# Reading side-chain swaps in a nanobody against a cyclophilin-like domain

The target, a bacterial cyclophilin-like domain-containing protein: MEGKNKINIQIGENVLTATLVENSSAEALFAMLEAGPLTIHMNDYAGMEKVGSIGKLLPTNDQHIKAKPCDLILYLGDSLVIYYESNSWNFTRLGRIEGVTQKELKMILGRGDVTAVLTPAEKETN

The starting nanobody: EVQLVESGGGLVQAGGSLRLSCVASGIDISSDMLAWYRQPPGNERDWVATILEDGTRYADSVKGRFTVSRDNAKNTLYLQMNSLEPEDTATYYCWDRKSRIWGQGTLVTVSS

The two are predicted to dock like this:
Amino acid sequence: MEGKNKINIQIGENVLTATLVENSSAEALFAMLEAGPLTIHMNDYAGMEKVGSIGKLLPTNDQHIKAKPCDLILYLGDSLVIYYESNSWNFTRLGRIEGVTQKELKMILGRGDVTAVLTPAEKETN
Amino acid sequence: EVQLVESGGGLVQAGGSLRLSCVASGIDISSDMLAWYRQPPGNERDWVATILEDGTRYADSVKGRFTVSRDNAKNTLYLQMNSLEPEDTATYYCWDRKSRIWGQGTLVTVSS
């Protein structure tokens, strides 16, 4: 199977890599990133997530799901969410951060607000 | 029109208890994630507690002392605050994530 789209998420000096799911929401996000880097100012919400405006309304594919640490979520079509705890709600799944544990992700995200810079990353191939 | 109205604040001695209410209109709180925040005098707003579909979450500073709950029939969010400390002095706000609306707040003053 052809590899899924991947993105880089830069937070401070750290760069995280996430694999996007195959849906219209994730495709729209990736298309934005192909046109240029996306900077998102993200607030901490409820001790479970960082959330920030994408600046544009994307297509939604909402389902009642349990988001887990490292999941990337689209909320209300306009907000990117990075989960570092679990939460269940009506969300659109965008993808998942790879290669870090929950503890490592929390350490990279830190307390309070963060600024995330999103860019395309190379796809995995075999 | 979405409105959130907090009440139940007041002056209380350290060690005491208060119960705050947030009455919602224009939304159905059973279909939303709601939270309590507080703003101590001269400081930024801090997260206190959130009620989720399958549980509750609390800031470390209030865990074990505060309990968030809701009554869906009354469309009301509650914050039960026990073992109050002077550091709990703040204006308490409820927040509705979906509408992104704040209430007007209710002042809690805890005297030593």

The site is mostly strand, including target Y45, M48, E49, H64, Y75, D78, S79, N87 and W89, with A46, L76 and E85 in loops. Numbering runs sequentially along each chain, not by an antibody scheme. All structures here are models, and every effect on binding is predicted from them rather than measured. Each swap is made on the baseline, the best design so far.

## 1. R97→H

What happens if histidine replaces the binder's R97, in CDR3?

The calculation disfavors it. Arginine lies against target Y45 and Y75 and forms a salt bridge with E49, whereas the histidine design has no reliable pose. Shorter and mostly neutral, histidine probably cannot serve both rings and acid.

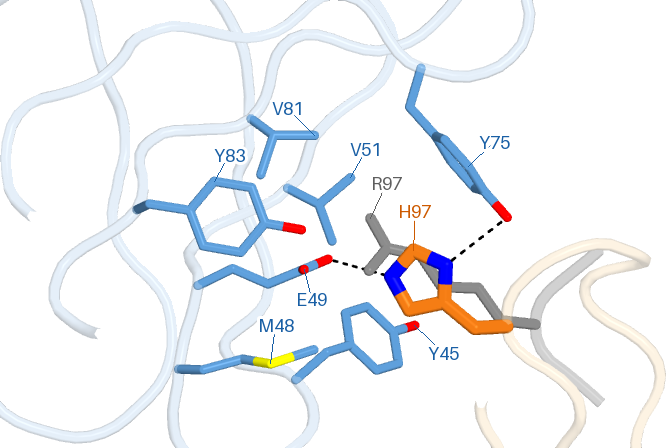
R97→H near target Y45, E49 and Y75, with the old side chain gray, the new one orange and target residues blue. In every panel, a dashed line is a polar contact in that particular model; the text counts only contacts that most of the models share.

## 2. M33→K

How does lysine fare at CDR1 position 33?

It is predicted to be harmful. Methionine rests against target Y75, W89 and F91; with lysine, the model cannot place the binder confidently. A positive charge may be unwelcome here.

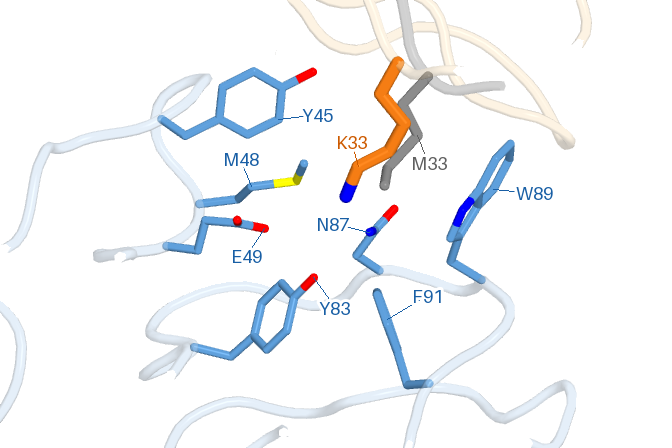
M33→K near target N87, W89 and F91.

## 3. M33→E

And glutamate in the same place?

The modelled interface improves greatly, and this becomes the baseline. E33 gives up target Y75 and F91 but keeps W89 and hydrogen-bonds to N87, while binder T50 gains a hydrogen bond to target Y45. These polar links appear to outweigh the lost packing.

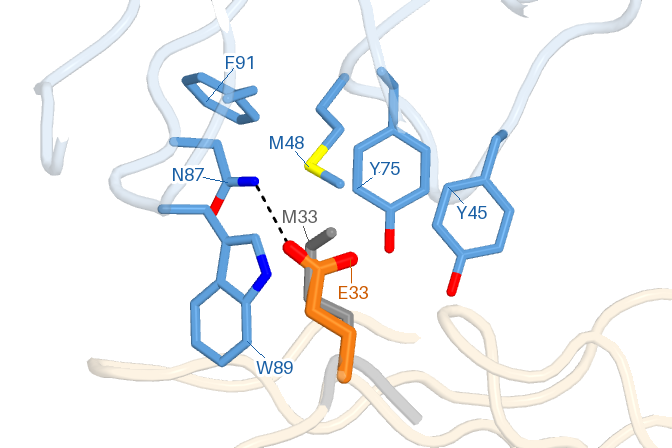
M33→E near target Y75, N87, W89 and F91.

## 4. T50→E

What does glutamate do at CDR2 position 50?

It is expected to hurt badly. Threonine nestles against target Y45 and hydrogen-bonds to it, but the variant finds no dependable pose. A longer, charged side chain may not fit.

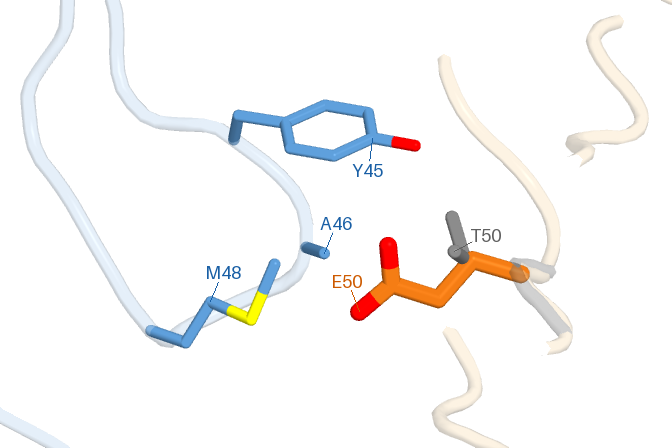
T50→E, laid onto the baseline's pose, near target Y45, A46 and M48.

## 5. L52→P

How does proline compare with the binder's L52, in CDR2?

The calculation strongly disfavors it. Leucine packs against target M48, while proline only grazes N87. Binder D54 gains a hydrogen bond to target S88, but E33 loses its bond to N87 and R57 leaves target E85, suggesting that the loop shifts.

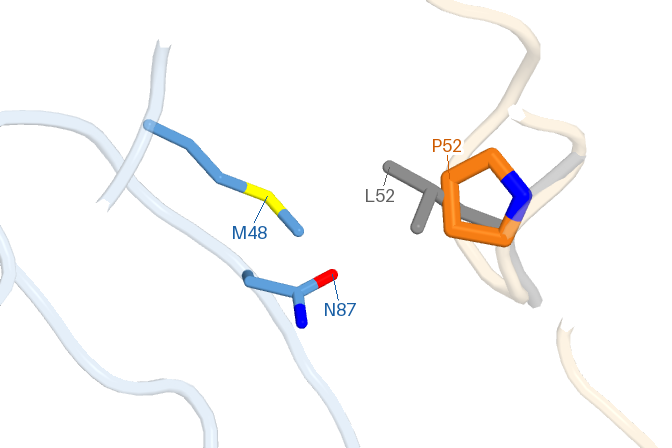
L52→P near target M48 and N87.

## 6. R97→E

What follows from reversing the charge at binder position 97?

The swap is predicted to be very harmful. Arginine's contacts with target Y45, Y75 and E49 give way to an uncertain pose. Glutamate would presumably repel E49; like histidine, it lacks arginine's reach and positive charge.

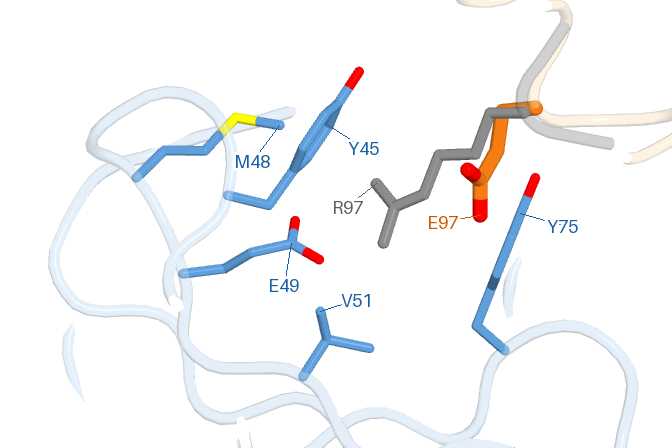
R97→E, laid onto the baseline's pose, near target Y45, E49 and Y75.

## 7. S31→D

What does aspartate change at CDR1 position 31?

It is predicted to be harmless but no real help, so S31 stays. Both residues merely brush target W89, which may leave the added charge little to act on.

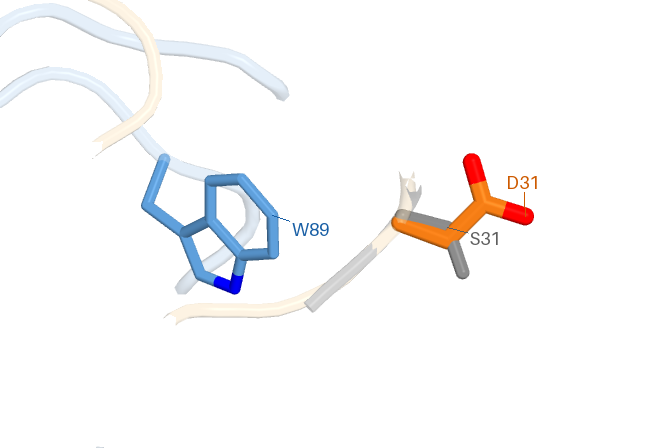
S31→D beside target W89.

## 8. L52→E

How does glutamate do at binder position 52?

The modelled interface deteriorates sharply. Leucine's packing against target M48 dwindles to faint contact with M48 and N87. Again binder D54 bonds to target S88 and R57 loses E85. Both replacements suggest that M48 needs a hydrophobic partner of sufficient reach.

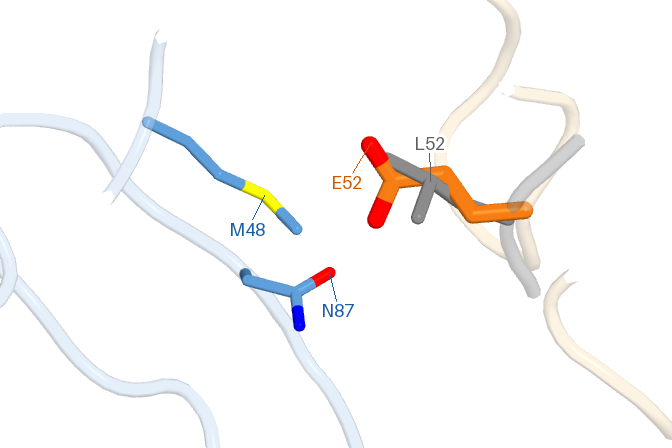
L52→E near target M48 and N87.

## 9. T50→D

What about the shorter acid at binder position 50?

It too is strongly disfavored by the calculation. Threonine's hold on target Y45 is replaced by no trustworthy pose. Since aspartate is close to threonine in size, charge may be a problem in itself.

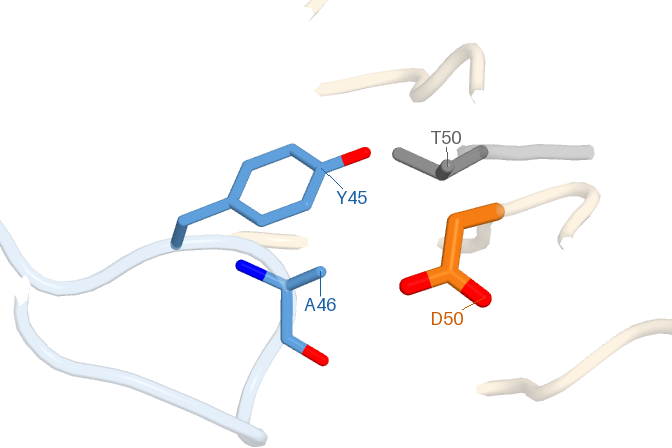
T50→D near target Y45 and A46.

## 10. R100→K

How does lysine compare with arginine at CDR3 position 100?

It is expected to hurt. Arginine forms a salt bridge with target D78 and a hydrogen bond with S79, while lysine scarcely meets D78. Charge alone seems insufficient without arginine's broad, forked tip.

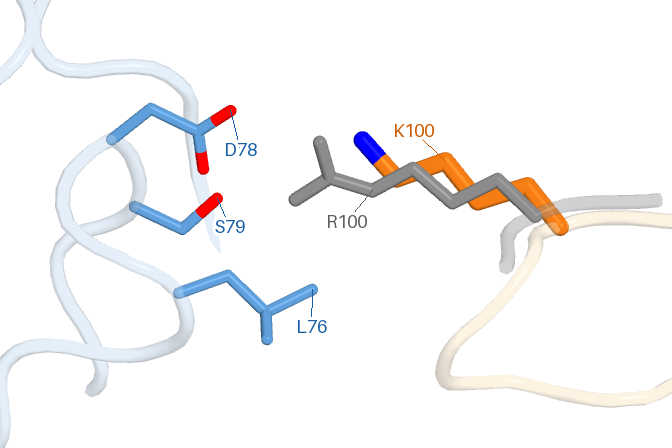
R100→K near target L76, D78 and S79.

## 11. S31→Y

What does an aromatic ring do at binder position 31?

The calculation favors it, and Y31 joins E33 in the baseline. Tyrosine, like serine, makes only glancing contact with target W89, so the contacts do not explain the gain.

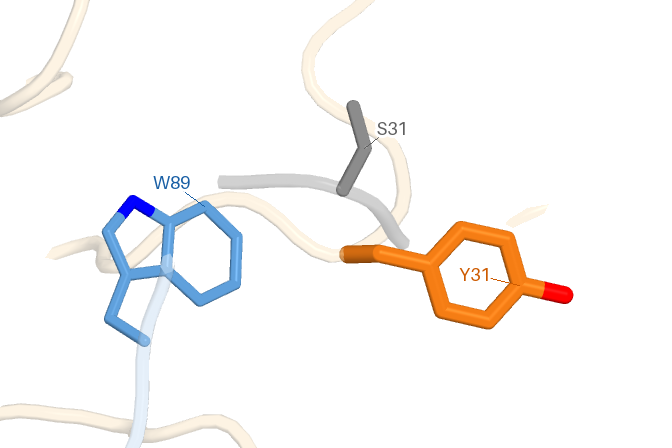
S31→Y beside target W89.

## 12. T50→W

How does tryptophan fare at binder position 50?

The modelled interface deteriorates greatly. W50 trades threonine's hydrogen bond to target Y45 for one to the A46 backbone, and packs against Y45 and M48. Despite some gains nearby, binder R57 loses its packing on target A46, M48 and E85, and bonds to the S86 backbone. The bulky ring probably displaces it.

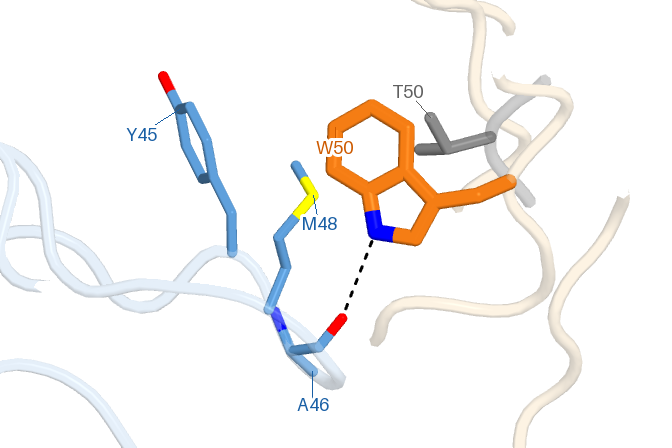
T50→W near target Y45, A46 and M48.

## 13. R100→Q

What if binder position 100 is polar but neutral?

The swap is expected to hurt severely. In this baseline arginine leans on target L76 while bonding to D78 and S79; glutamine yields no convincing pose. It lacks both the charge and the tip that this patch seems to prefer.

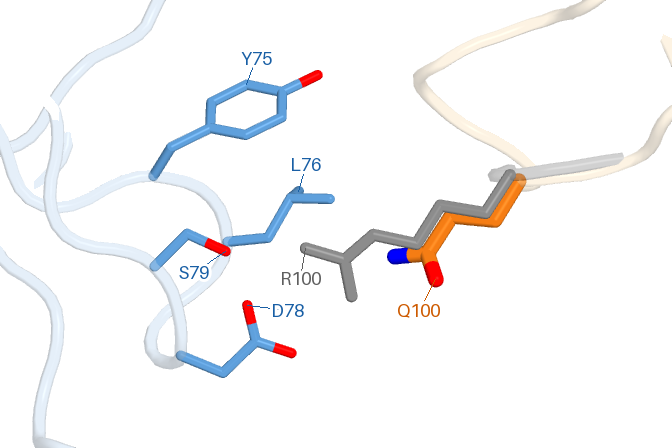
R100→Q, laid onto the baseline's pose, near target L76, D78 and S79.

## 14. E33→M

What happens when binder position 33 returns to methionine, now alongside Y31?

The reversal is strongly disfavored by the calculation. Methionine settles against target Y75 and W89 but cannot replace glutamate's hydrogen bond to N87, supporting the idea that this bond matters more.

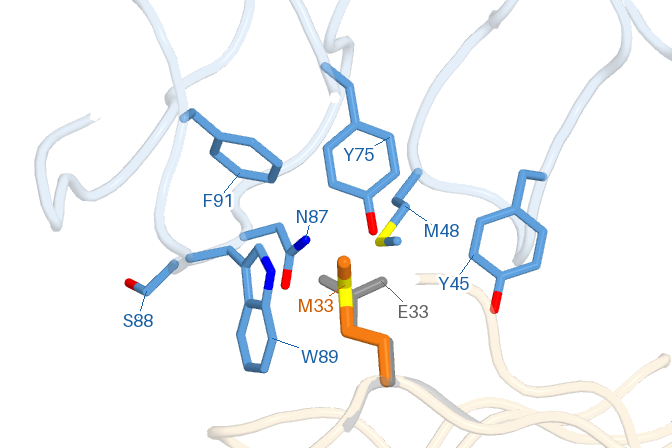
E33→M near target Y75, N87 and W89.

## 15. E33→D

How does the shorter acid compare at binder position 33?

It is predicted to be very harmful. Aspartate misses the bond to target N87 and only skims Y45, M48 and W89. Binder T50 also loses its bond to Y45, and E53 its packing against target H64. Length evidently matters as well as charge.

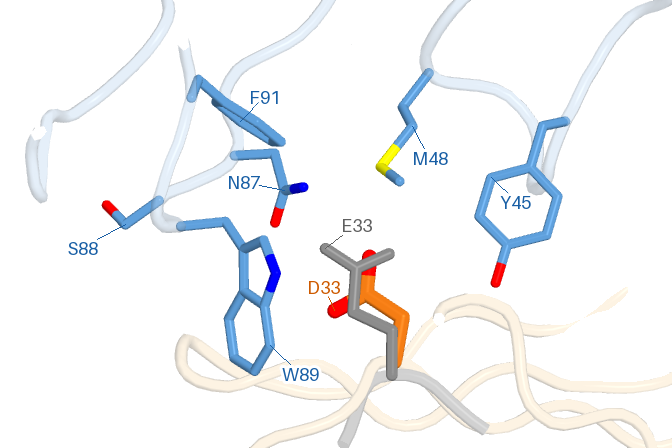
E33→D near target Y45, M48, N87 and W89.

## 16. A35→T

What does threonine do at CDR1 position 35?

The modelled interface improves, and T35 enters the baseline. Alanine hardly reaches target Y45, whereas threonine hydrogen-bonds to it, and binder T50 gives up its own bond. Position 35 may offer the tyrosine a better-placed hydroxyl.

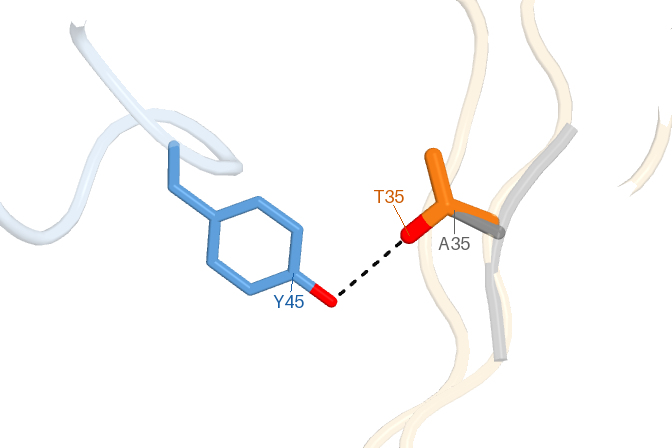
A35→T beside target Y45.

## 17. W95→M

What comes of methionine at CDR3 position 95?

The swap is predicted to be roughly neutral, and W95 stays. Tryptophan packs against target Y45 while methionine hardly touches it, suggesting that this contact contributes little.

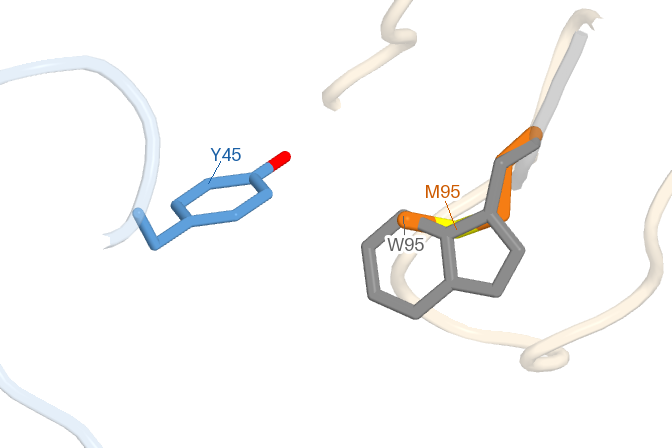
W95→M beside target Y45.

## 18. R57→D

How does aspartate fare at CDR2 position 57?

The calculation strongly disfavors it. Arginine stretches across target A46, M48 and E85, but the aspartate design has no credible pose. A short acid probably cannot cover that surface and may repel E85.

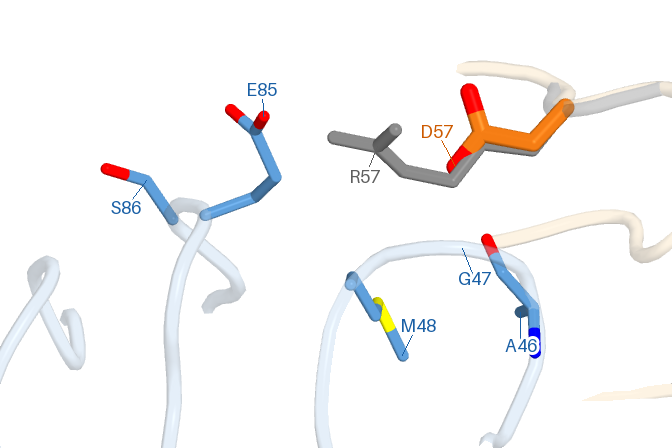
R57→D, laid onto the baseline's pose, near target A46, M48 and E85.

## The resulting design

The best design overall carries S31→Y/M33→E/A35→T. The calculation favors it greatly over the start and models its interface with confidence.

Its sequence: EVQLVESGGGLVQAGGSLRLSCVASGIDISYDELTWYRQPPGNERDWVATILEDGTRYADSVKGRFTVSRDNAKNTLYLQMNSLEPEDTATYYCWDRKSRIWGQGTLVTVSS

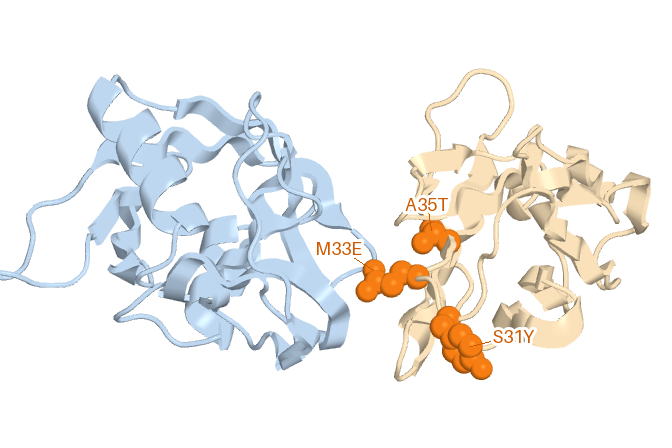
The final complex, with the target pale blue, the binder pale orange and side chains that differ from the start as orange spheres.

## What this target wants

The predictions favor arginines at three binder positions: 97 against target Y45, Y75 and E49; 100 against L76, D78 and S79; and 57 across A46, M48 and E85. They also favor glutamate at 33, long enough to reach target N87, threonine at 35 to hydrogen-bond with Y45, leucine at 52 against M48, and a small, neutral threonine at 50.

Tyrosine at binder position 31 is predicted to help for unclear reasons, and 95 tolerates methionine. Binder W47 and E53 also contact the target but are untested. The calculation argues against replacing the arginines, even with lysine at 100, and against acids or tryptophan at 50, proline or glutamate at 52, and lysine, methionine or aspartate at 33.